The starting design was a minibinder of 82 residues that lay with two helices against its target, an ArsR family transcriptional regulator from Halostagnicola.

Target sequence: MPAPPCQEENGIVEQWDRIFGALSAEPRRRLLVSLLDARPEEYVNLPEAALLKEIDRDERKLRSQLVHCHLPLLADYDFVRWRTNPFQVRRGPKFEAIEAVLTTLLDRAEEDPPLVAGSSRLEYDSDCRTE

Starting binder sequence: SEEEEEEARKRHLARLKALLELFAAYFLAMFGKEKSPEGRERIRKRARKMFEALLDLVENNEEARALVEKVYEEVEAAMAAQ

On the binder's first helix, L19, L22, F23, Y26 and F27 covered a hydrophobic patch around the target's W16 and F20, with L19 also reaching V101, T104 and L105. On the second helix, L54, L57 and V58 gathered around the target's L105. Polar links lined the edges, including one from the binder's R15 to T104 and others from its Y26 and R46 to D17. All the structures and changes in binding described here came from computation, not experiment.

The first step, L54A, came out ahead in the prediction. This leucine on the second helix had rested against the target's L105, which alanine only grazed. The binder shifted, and its R15 lost contact with the target's P113. Less contact does not explain a gain, though the smaller side chain may have let the helices settle more comfortably. The replacement was carried forward.

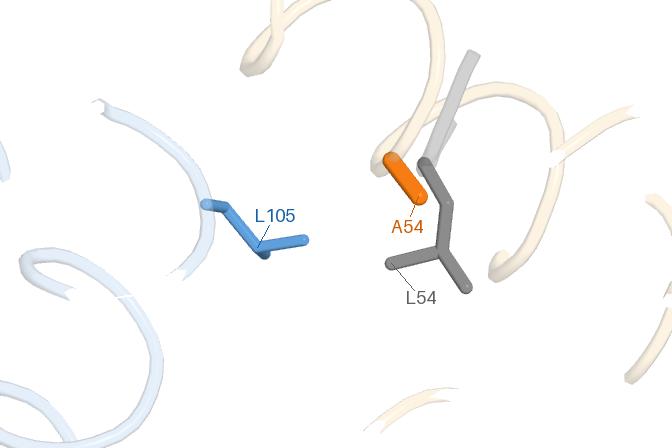
L54A beside the target's L105, with the old side chain in gray, the new one in orange and target residues in blue. Only one of the repeated predictions is pictured each time, with dashes for its possible hydrogen bonds; a bond that most other predictions lack is treated as absent in the text.

With F23Y, predicted binding was weaker than for the running best. Tyrosine met the target's W16 and F20 just as phenylalanine had, although the pose moved. Its hydroxyl gained no hydrogen bond to the target, so the likely cost was placing a polar group in a greasy patch without a partner.

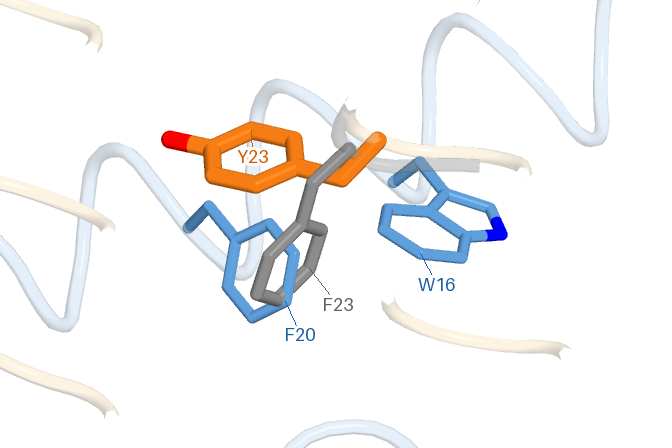
F23Y with the target's W16 and F20, the old binder laid onto the new pose.

L19F was also predicted to diminish binding. From the first helix, leucine had bridged the target's W16 on one side of the site and V101, T104 and L105 on the other. Phenylalanine kept V101 and T104 but let go of W16 and L105. A flat, rigid ring apparently fitted this junction less well than a branched chain.

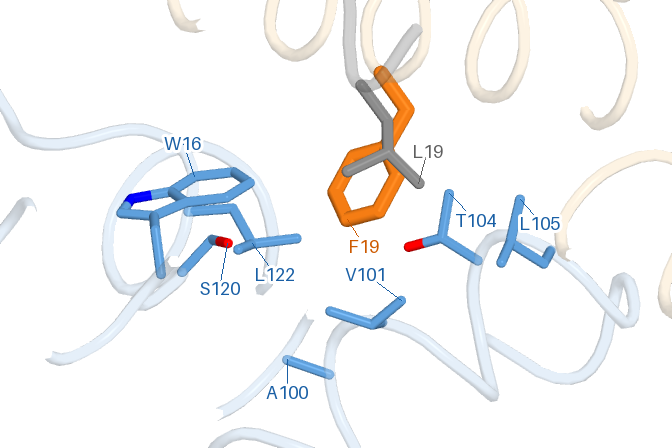
L19F among target residues including W16, V101, T104 and L105.

L22W fell behind in the prediction. Leucine had lain against the target's W16, whereas tryptophan met P4 and P5 near the start of the target chain. The binder moved, and its Y26 lost touch with W16 too. The bulky ring seemed to have traded central packing for contact with a probably flexible tail.

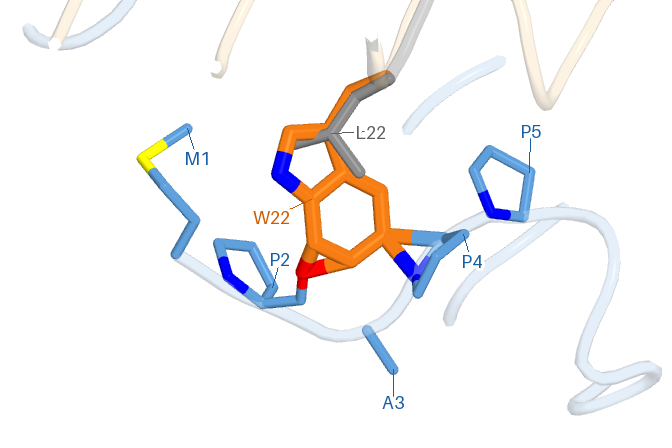
L22W with the target's M1 through P5, the old binder laid onto the new pose.

The next step, L16N/Y26L/L57W, was predicted to be strongly deleterious, and no reliable placement of the binder emerged. In the running best, L16 had brushed the target's T104 and L105, Y26 had lain across V13, W16, D17 and F20 while hydrogen bonding to D17, and L57 had nestled among R29, L102, L105 and L106. Added polarity, a lost hydrogen bond and extra bulk were all plausible costs, but they could not be separated.

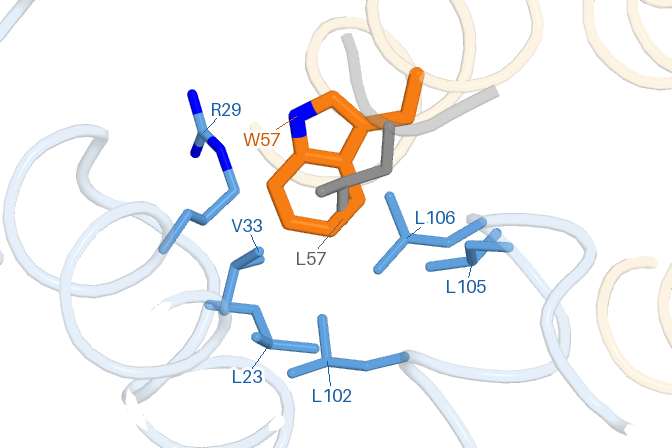
L57W near the target's R29, L102, L105 and L106, the variant laid onto the earlier design's pose.

R11F/Y26H/F27Y came out far behind in the prediction, again without a trustworthy pose. The binder's R11 had by then held no steady contact with the target, Y26 had supplied its packing and its bond to D17, and F27 had leaned on F20. The step exchanged a charge for a hydrophobic ring and made two rings at the interface more polar, leaving no way to single out one cause.

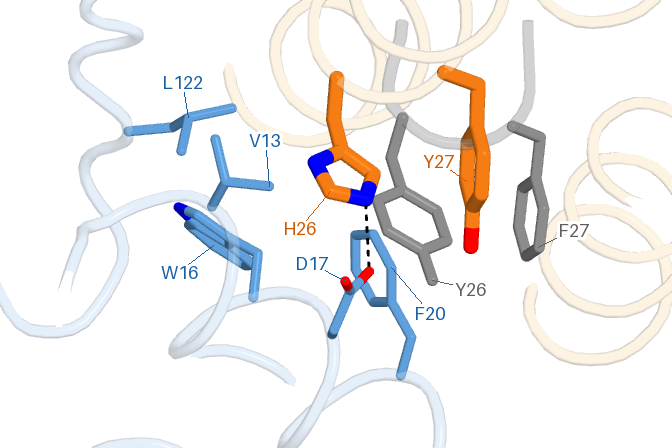
Y26H and F27Y with the target's V13, W16, D17, F20 and L122.

Predicted binding was much weaker with R15M/L22E/Y26E, whose position on the target was left uncertain. Methionine could not reproduce arginine's hydrogen bond to the target's T104. The glutamates put negative charge where L22 and Y26 had covered W16, and one would have sat near the target's acidic D17. Any of these could have contributed.

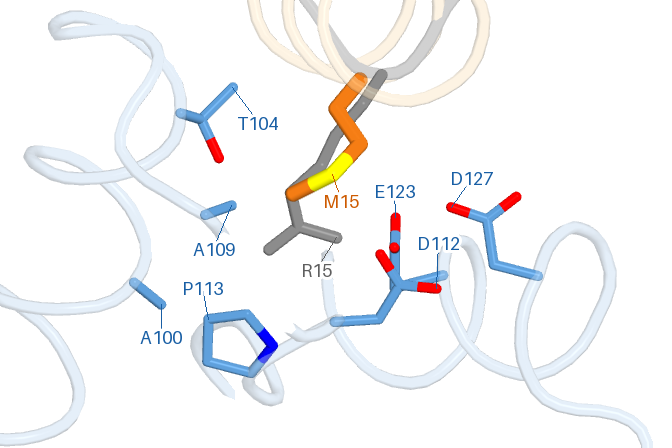
R15M near the target's T104, D112 and P113, the variant laid onto the earlier design's pose.

On its own, L16H was predicted to diminish binding sharply, and the model could no longer dock the binder with confidence. Leucine's light touch on the target's T104 and L105 hardly accounted for so large an effect. Since the earlier variant with asparagine here had also fared badly, the position may need a nonpolar side chain, perhaps partly to support the binder's own fold.

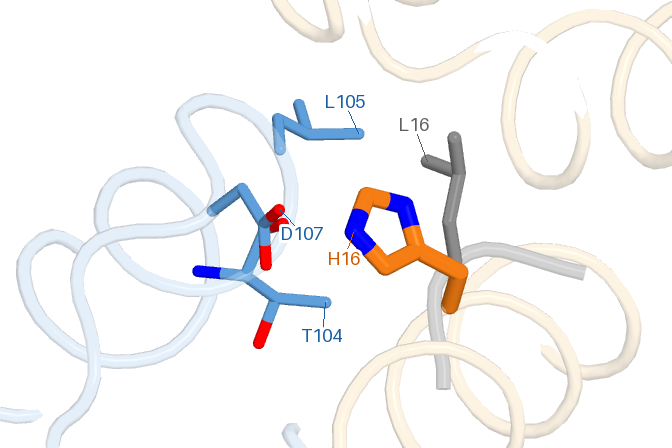
L16H beside the target's T104, L105 and D107.

A53Y likewise landed far behind in the prediction, with no dependable pose. This alanine on the second helix had sat against the target's R29. A methyl group can tuck into a close approach between helices, and there was probably no room for a tyrosine ring.

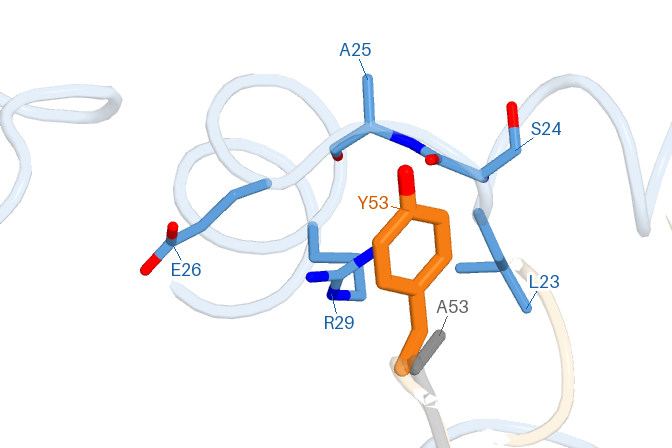
A53Y near the target's L23 through E26 and R29, the variant laid onto the earlier design's pose.

Y26H, made alone, was predicted to boost binding greatly. In a shifted pose, histidine kept tyrosine's contact with the target's W16 and F20 and its hydrogen bond to D17. It gave up V13 but both touched and hydrogen bonded to Y124. A compact ring with two polar nitrogens plausibly suited this border between aromatic and acidic residues. The result also suggested that the trouble with R11F/Y26H/F27Y had involved one or both of the other replacements. H26 joined A54 in the running best.

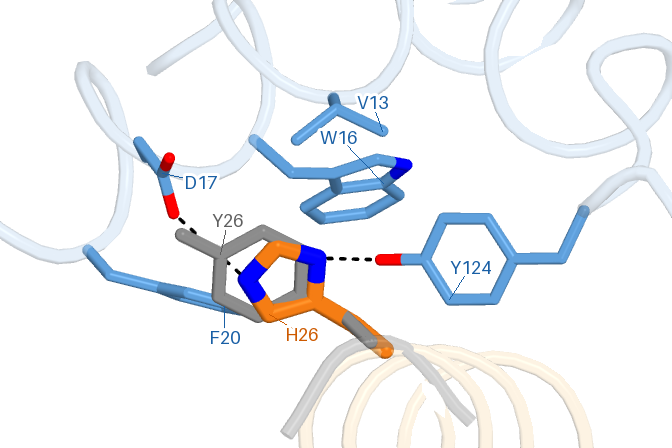
Y26H with the target's V13, W16, D17, F20 and Y124.

K33I was predicted to be neutral. Lysine, toward the end of the first helix, had only skimmed the target's C128, and isoleucine found no lasting partner. With so little at stake at this edge, the running best stayed as it was.

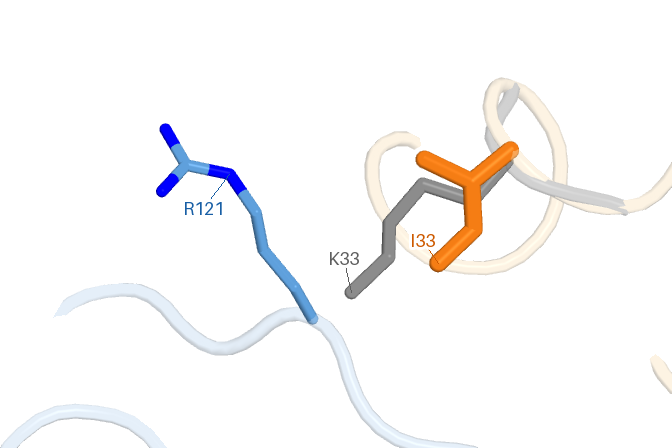
K33I and the target's R121, the old binder laid onto the new pose.

M30Y left predicted binding about the same. Methionine on the first helix had touched the target's V13, while tyrosine lay against D17 and formed a hydrogen bond with it. The pose moved, however, and the binder's H26 lost contact with W16. Gain and loss may have cancelled, and the replacement was not kept.

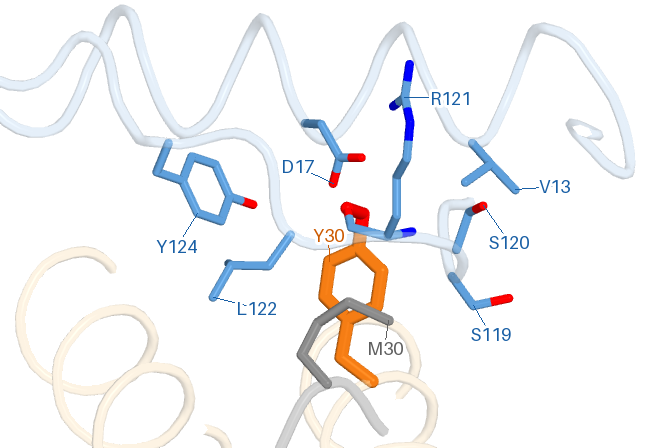
M30Y among target residues including V13, D17, L122 and Y124.

F23V/F27I/L57M was predicted to be highly deleterious and yielded no convincing arrangement of the complex. The two phenylalanines had covered the target's F20, with F23 also meeting W16, and L57 had sat against R29, L102 and L105. All three new side chains were hydrophobic, so greasiness alone was evidently not enough. Shape probably mattered, though the step could not show at which position.

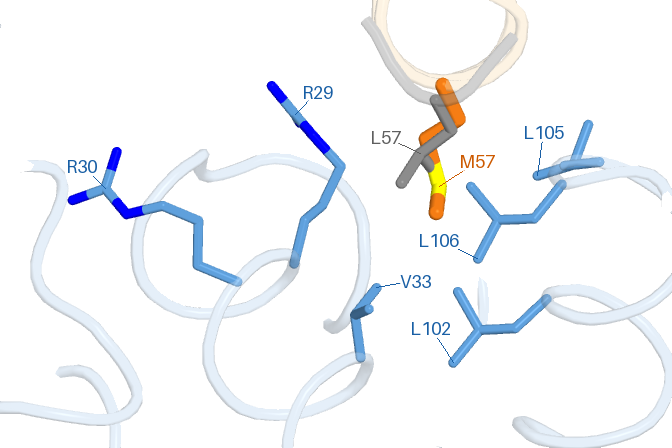
L57M among the target's R29, V33, L102, L105 and L106.

H12R/A29L/M50I came out ahead in the prediction. At the binder's position 12, histidine's hydrogen bond to the target's D107 became a salt bridge, a natural pairing for arginine. Leucine at 29 lightly met the target's V13 and L122, where alanine had made no steady contact. Isoleucine at 50 kept methionine's hold on F20 and exchanged L23 for S24.

As the pose adjusted, the binder's R15 settled against T104 and its R46 gained a hydrogen bond to the backbone of D17. H26 lost its own bond to D17, which therefore seemed dispensable in this setting. No single replacement could be credited, and all three were carried forward.

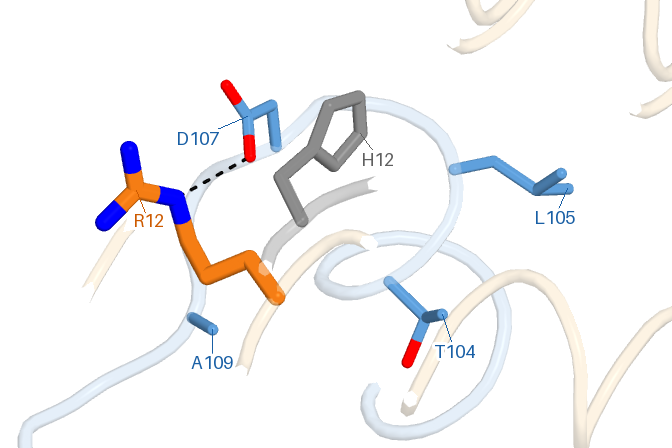
H12R with the target's T104, L105, D107 and A109.

Predicted binding weakened with K49H. Lysine on the second helix had just reached the target's S24, and histidine made no steady contact. The binder's L22 also lost touch with A117. These small changes did not clearly explain the result, although histidine is shorter, usually uncharged and less favorable in a helix.

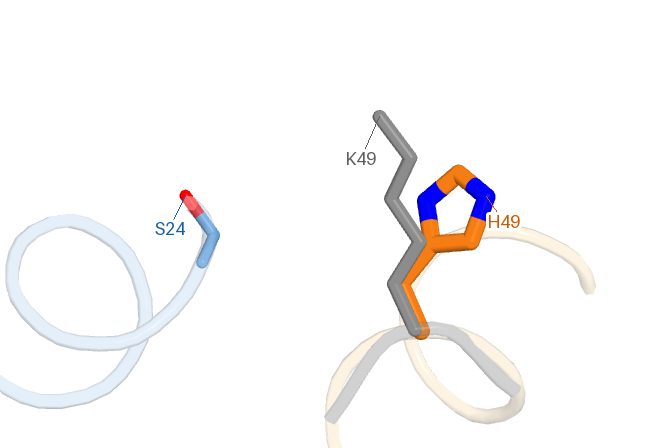
K49H near the target's S24.

L57F was predicted to diminish binding by a wide margin. Phenylalanine touched the same target residues as leucine, R29, L102, L105 and L106, but the binder shifted. Its D56 lost a salt bridge to R29, along with an unfavorable approach to the target's E26, and its L22 parted from A117. The ring may have pried the second helix out of place. Together with the variants containing tryptophan or methionine here, this suggested a pocket particular about shape.

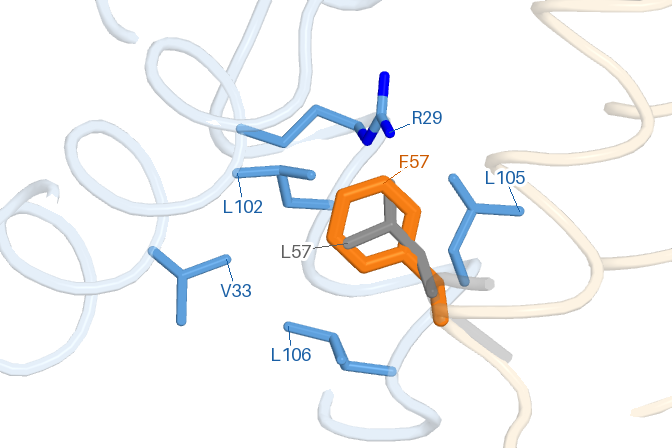
L57F among the target's R29, V33, L102, L105 and L106.

K33R made no real difference to predicted binding. Lysine had been brushing the target's N10, and arginine formed a salt bridge with E9. Elsewhere, the binder's A25 gained contact with Y124 while its L22 lost A117. An exposed salt bridge often adds little because water competes for both charges, and as with isoleucine, this position seemed tolerant. The replacement was not adopted.

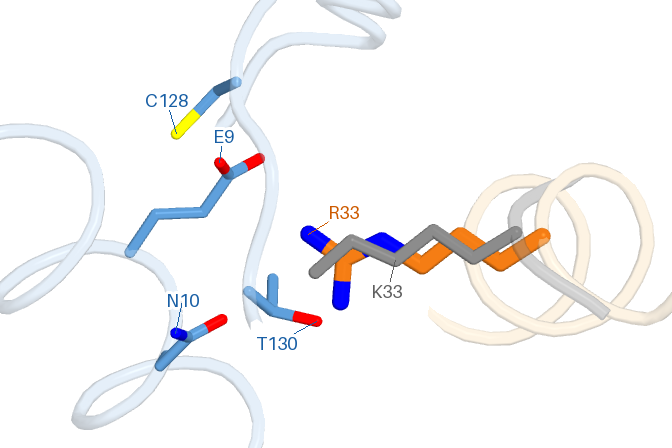
K33R with the target's E9, N10, C128 and T130.

The best design overall thus carried H12R/Y26H/A29L/M50I/L54A. Its predicted binding was far stronger than that of the start, and its interface was modelled with confidence.

Final binder sequence: SEEEEEEARKRRLARLKALLELFAAHFLLMFGKEKSPEGRERIRKRARKIFEAALDLVENNEEARALVEKVYEEVEAAMAAQ

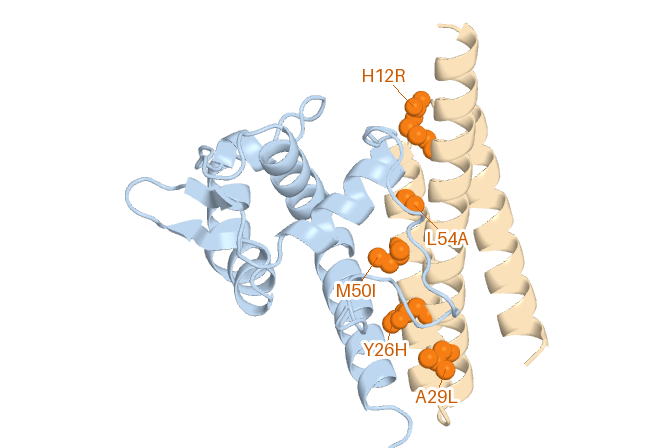
The whole final complex, with the target in pale blue, the binder in pale orange and the side chains that differ from the start as orange spheres.

Taken together, the predictions favored a closely fitted hydrophobic core over the target's W16, F20 and L105. On the binder's first helix, that meant leucines at 16, 19 and 22, phenylalanine at 23 and a compact histidine at 26, with F27 retained but never varied alone. On the second helix, they favored leucine at 57 and small alanines at 53 and 54, with I50 and V58 completing the surface.

Around that core, the preferred design offered R12 to the target's D107, R15 to T104, R46 to D17 and D56 to R29, though none of these pairings was tested in isolation. Lysine was preferred to histidine at 49, while new polar contacts from 30 and 33 earned no predicted gain. Above all, the predictions argued against bulky rings at binder positions 19, 22, 53 and 57, and against added polarity at 16 and 23.